# Mutating a nanobody against an antibiotic biosynthesis monooxygenase

The starting design was a 115-residue nanobody modelled against an antibiotic biosynthesis monooxygenase from a gammaproteobacterium. All structures and outcomes here were computed, and none was checked by experiment.

Target sequence: MIALLAKMSVVEGREAEFEAVMGELIASVRANEPGNKLYTLVKNDSGYTVMELYENQEALVAHGQSEHFRAAGPKFAGLLAGRPELQQFEVVA

Starting nanobody, numbered sequentially along the chain: QVQLQESGGGLVQAGGSLRLSCAVSGITFSKADMYWYRQAPGKQRELVAIINSDGDIGYADSAKGRFTISRDNTKNTVYLQMDNLKPEDTAVYYCNAYINYRDYWGQGTQVTVSS

This is the structural model for those sequences.
């Protein structure tokens, strides 16, 4: 099982729009990716993070290649200040 | 060995046009998602336009109807056609490529729109 944290750099003042676009993507992941076990947006004082869990490497590759994920990228234009910062983890427990 | 080279920036009067180019080497360009960001003085960097490897395109609201992103996979180049330029479009424009969970950045090209 693979875990990811994706730190999102959101443009100030565009948080509500970012959350709306992210909510649509989250719904699509949950509906269409059986190999995804968690896909949720969280925040703290440092900003937004997407928390993700995948059954295996094949599930992670399927996520990155999915039509709904690739179609979502363009919708973030004007909402992000940079590429997401990804950290990948092996799930040990 | 990965290089992104932006060109086509400069000084232009309001209402004018510029075409930015970004030539890419050292990656399989046809599989890369390509982005244009900009950063105005004292402002946060923002994503202006995206064209992914499948050809899906998105624009920031400030760019819609005025800017056109395109790519030529035979020349490993992404373009940003900028029309009806406004002083608020003044910024350094950065090319970004994303492939294989890595991103690569150009050094940027200055666009200055005088009022």
């Amino acid at each position: 099982m693979i875990a990811l944290l994706a730190k999102m750099s959101v443009v100030e003042g565009r948080e509500a729009e970012f959350e709306a676009v992210m909510g649509e993507l989250i719904a699509s992941v949950r509906a269409n990716e059986p190999g995804n076990k968690l896909y949720t947006l969280v925040k703290n004082d440092s900003g937004y993070t997407v928390m993700e869990l995948y059954e295996n490497q094949e599930a992670l590759v399927a996520h990155g290649q999915s039509e709904h994920f690739r179609a979502a990228g363009p919708k973030f234009a004007g909402l992000l200040a940079g590429r997401p910062e990804l950290q990948q983890f092996e799930v040990v427990a | 060995q990965v290089q992104l080279q932006e060109s086509g920036g400069g000084l232009v009067q309001a209402g004018g046009s510029l075409r930015l180019s970004c030539a890419v080497s050292g990656i399989t360009f046809s599989k890369a998602d390509m982005y244009w960001y900009r950063q105005a003085p004292g402002k946060q960097r923002e994503l202006v336009a995206i064209i992914n490897s499948d050809g899906d395109i998105g624009y920031a609201d400030s760019a819609k109807g005025r800017f056109t992103i395109s790519r030529d996979n035979t020349k490993n180049t992404v373009y940003l056609q900028m029309d009806n330029l406004k002083p608020e479009d003044t910024a350094v424009y950065y090319c970004n490529a994303y492939i294989n969970y890595r991103d690569y950045w150009g050094q940027g090209t200055q666009v200055t729109v005088s009022s």

The nanobody's framework lay against target loops, with Gln44 hydrogen-bonded to the backbone of target Val10 and Glu12, and Leu47 to that of target Gly78 and Leu80. Binder Asp33 and Asp54 formed salt bridges with target Arg70, while binder Tyr35, Asn96, Tyr98 and Asp103 gathered around target Arg83.

## 1. Glutamate in place of Asp103

Asp103, in CDR3, packed against target Arg83. Glutamate was predicted to be very harmful, leaving no reliable pose. The charge was unchanged, so the longer side chain may have placed it badly.

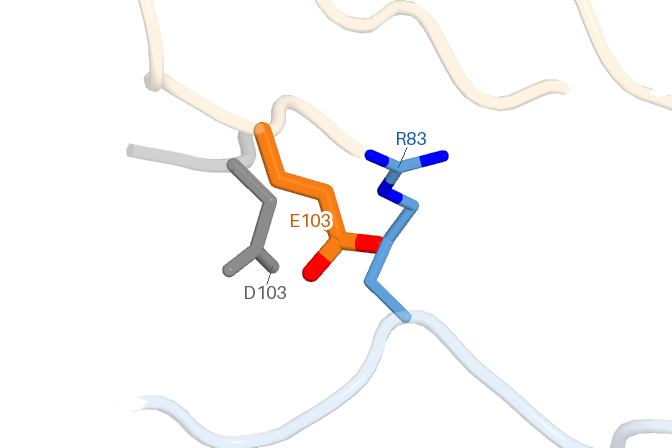
Glutamate in place of Asp103 beside target Arg83, with the old side chain gray, the new one orange and target residues blue. Here and below, any dashes link polar atoms that lie close in one sampled model; some don't hold up in repeat predictions, and the text doesn't count them.

## 2. Glycine in place of Asp33, phenylalanine in place of Tyr59

Asp33 in CDR1 paired with target Arg70, and Tyr59 in CDR2 grazed target Pro74 and Ala77. Together the mutations were predicted to be harmful. Gly33 made no lasting contact and Phe59 only brushed Ala77, although binder Tyr101 reached target Leu60 and Leu86. The lost salt bridge may have been responsible, but neither mutation was tested alone.

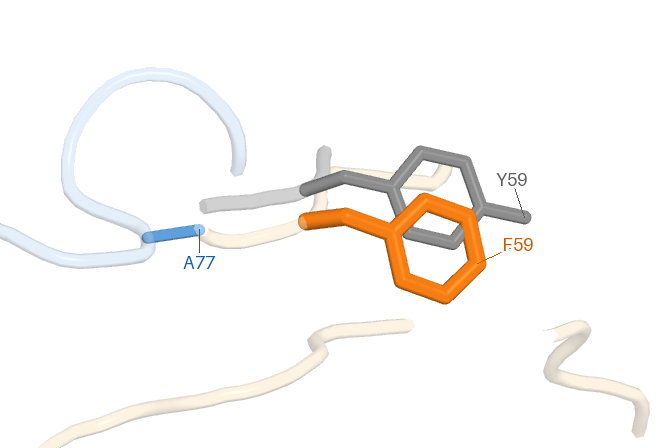
Phenylalanine in place of Tyr59, near target Ala77.

## 3. Methionine in place of Gly58

Gly58, in CDR2, lightly touched target Pro74 and Ala77. The prediction for methionine was severely harmful, with no dependable pose. There was probably too little room for a side chain.

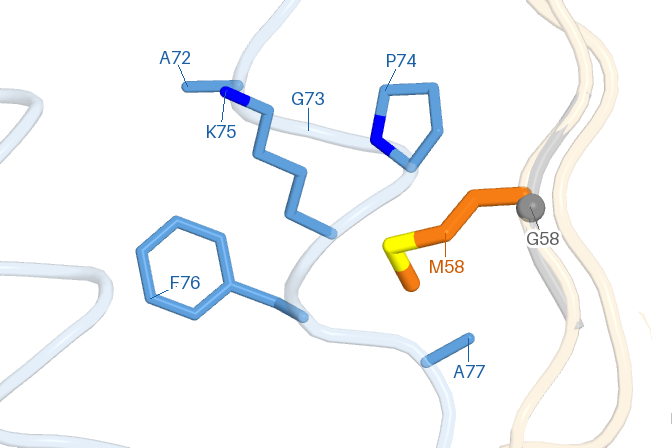
Methionine in place of Gly58, overlaid on the earlier pose beside target Pro74 and Ala77.

## 4. Aspartate in place of Tyr59

Tyr59 had only glancing contact with target Pro74 and Ala77. Aspartate was predicted to be very harmful, and the complex became uncertain. A carboxylate may have been poorly suited to these nonpolar neighbours.

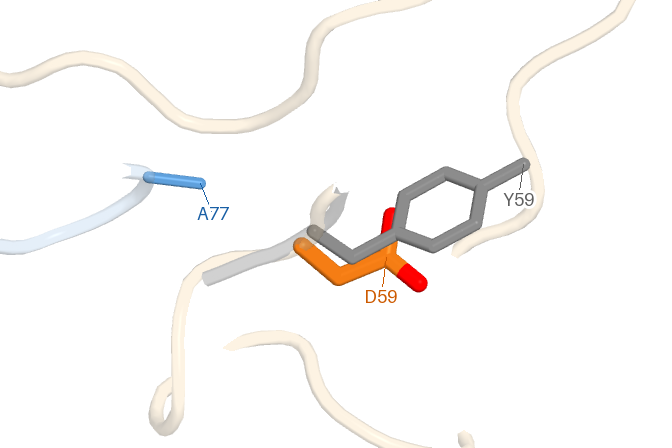
Aspartate in place of Tyr59, near target Ala77.

## 5. Proline in place of Tyr98

Tyr98, in CDR3, rested on target Arg83. Proline was predicted to be harmless, with no real gain, and was not kept. It made no steady contact, and binder Tyr35 lost Arg83. New contacts may have compensated: binder Asn52 met target Pro74, and binder Tyr101 met target Leu4 and Leu60.

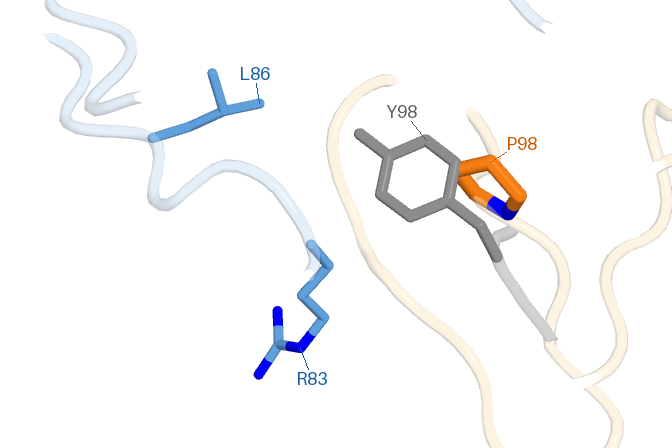
Proline in place of Tyr98, near target Arg83 and Leu86.

## 6. Tryptophan in place of Asp54

Asp54, in CDR2, packed on target Arg70 and formed a salt bridge with it. Tryptophan was predicted to be strongly harmful, yielding no trustworthy pose. Either the lost charge or the added bulk could have been the cause.

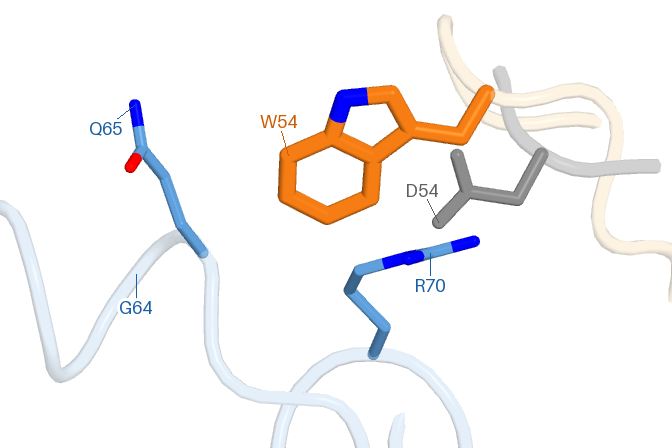
Tryptophan in place of Asp54, near target Gly64, Gln65 and Arg70.

## 7. Methionine in place of Tyr59, tryptophan in place of Asp103

Tyr59 skimmed target Pro74 and Ala77, while Asp103 lay against target Arg83. The pair was predicted to be helpful, and this became the best design so far.

Met59 just reached Ala77, whereas Trp103 packed on both Arg83 and target Pro84. Binder Tyr101 gained target Leu60, though binder Tyr35 and Asn96 lost Arg83. An indole offers a broad face to arginine and proline, which could explain the gain, but the two mutations' contributions were not separated.

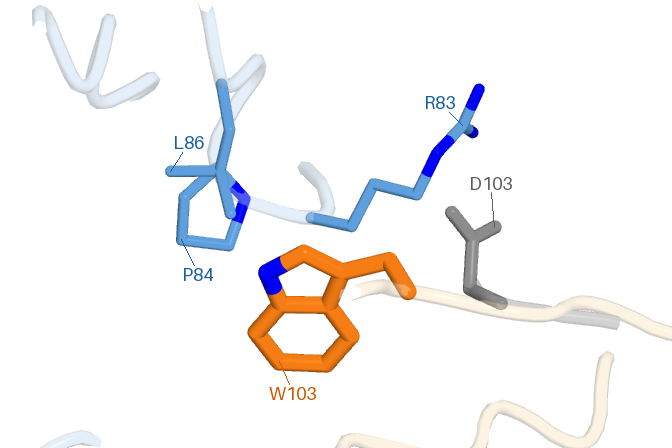
Tryptophan in place of Asp103, beside target Arg83, Pro84 and Leu86.

## 8. Threonine in place of Ile57

Ile57, in CDR2, grazed target Pro74. Threonine was predicted to be harmless but no better, and was not retained. It touched Pro74 just as lightly, and binder Arg45 gained target Ala81. Position 57 seemed too peripheral for this change to matter.

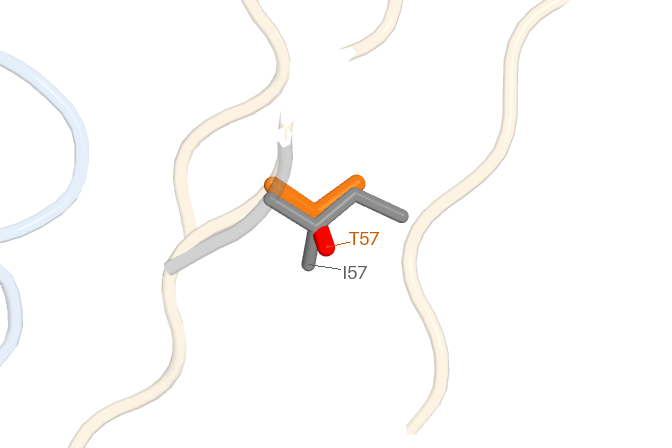
Threonine in place of Ile57, with no target residue near enough to draw.

## 9. Alanine in place of Gly58, phenylalanine in place of Tyr101

Gly58 sat close to target Pro74 and Ala77, and Tyr101 in CDR3 packed on target Leu60 and Leu86. This combination was predicted to be very harmful and gave no reliable pose. The earlier methionine result cast suspicion on position 58, although losing the tyrosine hydroxyl could also have contributed.

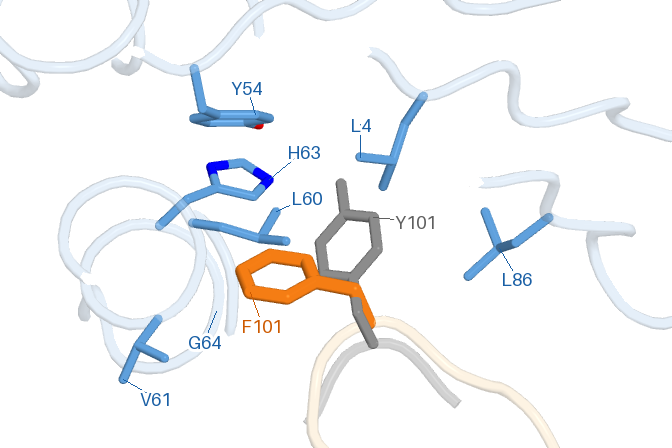
Phenylalanine in place of Tyr101, among target residues including Leu60, His63 and Leu86.

## 10. Tryptophan in place of Asn52

Asn52, in CDR2, hydrogen-bonded to the backbone of target Arg70. With tryptophan the predicted effect was severely harmful, and no convincing complex formed. The large ring probably could not fit where a small amide had approached the target helix.

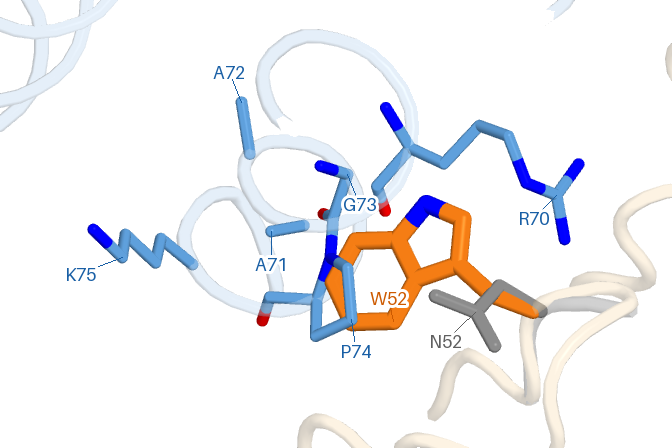
Tryptophan in place of Asn52, overlaid on the earlier pose beside target Arg70 through Lys75.

## 11. Asparagine in place of Gly58

Gly58 still brushed target Pro74 and Ala77. Asparagine was predicted to be very harmful, leaving the pose unresolved. With a polar side chain faring like methionine, the problem looked like one of space or backbone shape.

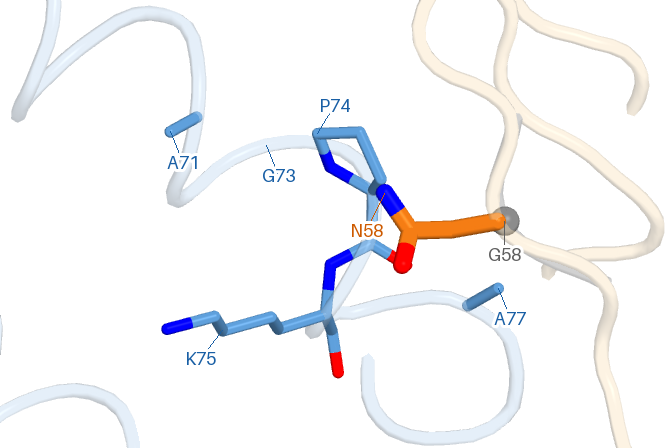
Asparagine in place of Gly58, overlaid on the earlier pose near target Gly73, Pro74 and Ala77.

## 12. Glycine in place of Tyr98

In the best design so far, Tyr98 only grazed target Leu86. Glycine was predicted to be very helpful and was carried forward.

Gly98 made no steady contact, and binder Tyr37 lost a hydrogen bond to the backbone of target Gly82, so the contacts did not explain the gain. Glycine may have let CDR3 settle more comfortably, a freedom that proline, tried in the starting design, would not have offered.

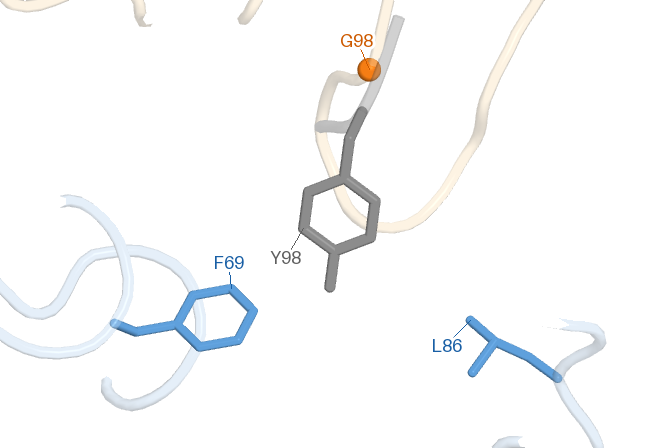
Glycine in place of Tyr98, near target Phe69 and Leu86.

## 13. Arginine in place of Gly58

Gly58 kept its light contact with target Pro74 and Ala77. Arginine was predicted to be strongly harmful, with no credible pose. Like the other replacements here, it probably crowded a close approach to the target.

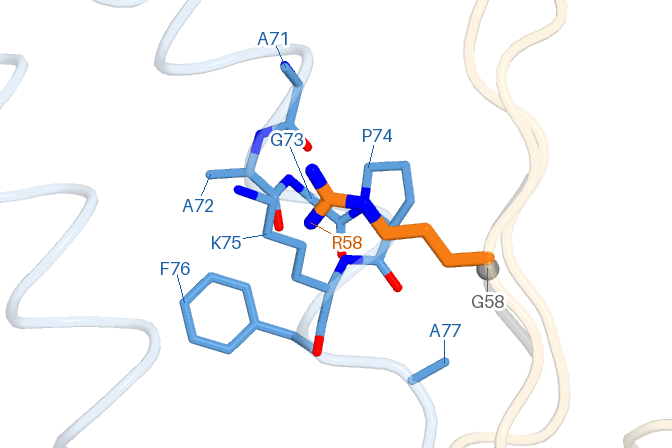
Arginine in place of Gly58, overlaid on the earlier pose beside target Ala71 through Ala77.

## 14. Lysine in place of Asn96

Asn96, in CDR3, was again packed on target Arg83. Lysine was predicted to be very harmful, and the pose became unreliable. Its positive charge would likely have repelled the arginine.

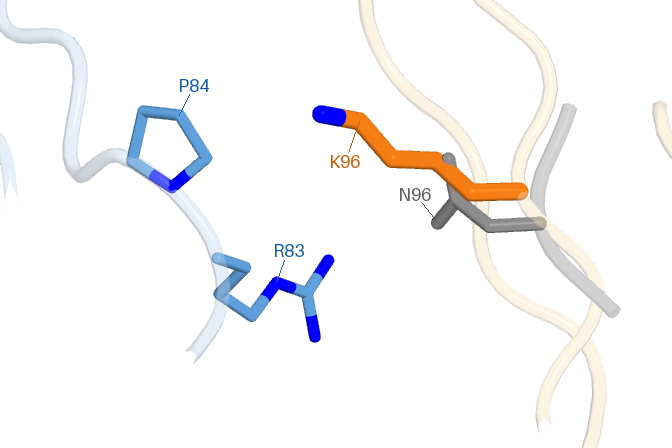
Lysine in place of Asn96, near target Arg83 and Pro84.

## 15. Arginine in place of Tyr35

Tyr35, in CDR1, had regained its packing and hydrogen bond with target Arg83. Arginine proved very harmful in the prediction. It made no lasting contact, binder Tyr37 lost target Ala81 and Gly82, and binder Gln44 lost its bond to target Val10. Binder Arg45 bonded to the Gly82 backbone but lay near the like-charged Arg83. Trading an aromatic partner for a positive charge apparently unsettled the whole patch.

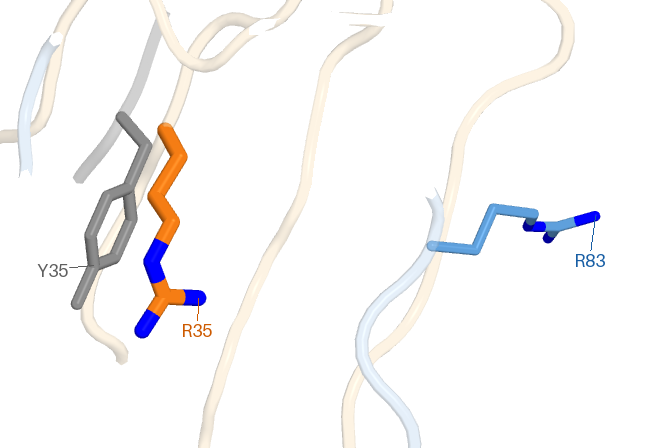
Arginine in place of Tyr35, near target Arg83.

## 16. Serine in place of Asp54

Asp54 still packed and paired with target Arg70. Serine was predicted to be harmless, changing little, and was not adopted. It had no steady target contact, so the salt bridge appeared dispensable, and bulk became the likelier explanation for the earlier tryptophan result.

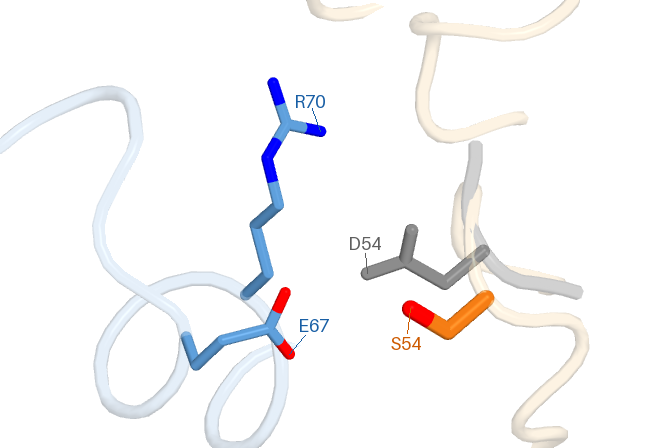
Serine in place of Asp54, near target Glu67 and Arg70.

## 17. Tryptophan in place of Tyr101

Tyr101 now packed on target Leu60, His63, Gly64 and Leu86, and hydrogen-bonded to the Gly64 backbone. Tryptophan was predicted to be helpful and was kept. It gave up the hydrogen bond but preserved the packing and added target Phe69. The larger ring probably filled this mostly nonpolar patch better.

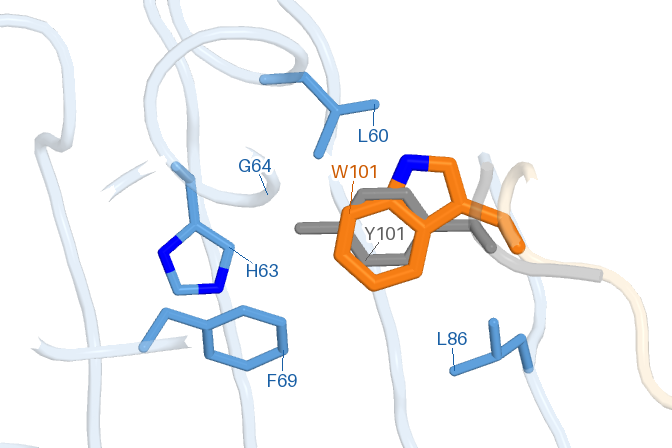
Tryptophan in place of Tyr101, against target Leu60, His63, Gly64, Phe69 and Leu86.

## The resulting design and the target's preferences

That last design was the best overall, carrying Met59, Gly98, Trp101 and Trp103. It was predicted to be far better than the start, with a confidently modelled interface.

Final nanobody: QVQLQESGGGLVQAGGSLRLSCAVSGITFSKADMYWYRQAPGKQRELVAIINSDGDIGMADSAKGRFTISRDNTKNTVYLQMDNLKPEDTAVYYCNAGINWRWYWGQGTQVTVSS

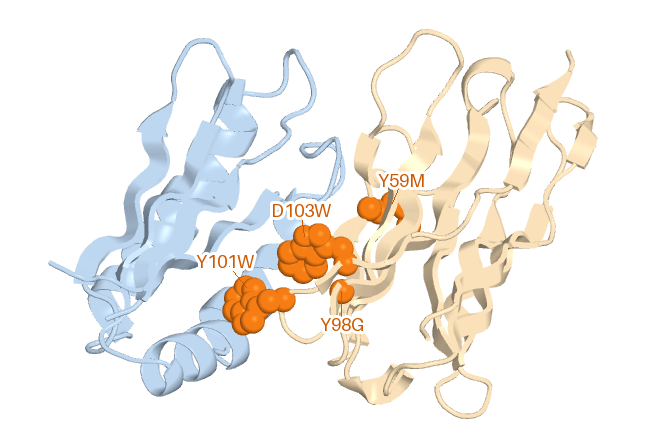
The final complex, with the target pale blue, the binder pale orange and side chains that differ from the start as orange spheres.

The predictions favored large aromatic side chains in CDR3, with flexible glycine nearby at 98. Binder Trp101 covered the patch around target Leu60, Phe69 and Leu86. Binder Trp103, introduced together with Met59, lay over target Arg83, Pro84 and Leu86. Arg83 was best served by neutral partners that packed or hydrogen-bonded, including binder Tyr35, Tyr37, Asn96 and Trp105. Framework Gln44 and Leu47 held the target's loop backbone, although neither was varied.

Along the target helix bearing Arg70 and Pro74, the predictions favored a compact binder surface: glycine at 58, asparagine at 52 and a small residue at 54, not necessarily charged. They argued against bulk at 52 or 54, any of the side chains tried at 58, positive charge at 35 or 96, aspartate at 59 and glutamate at 103.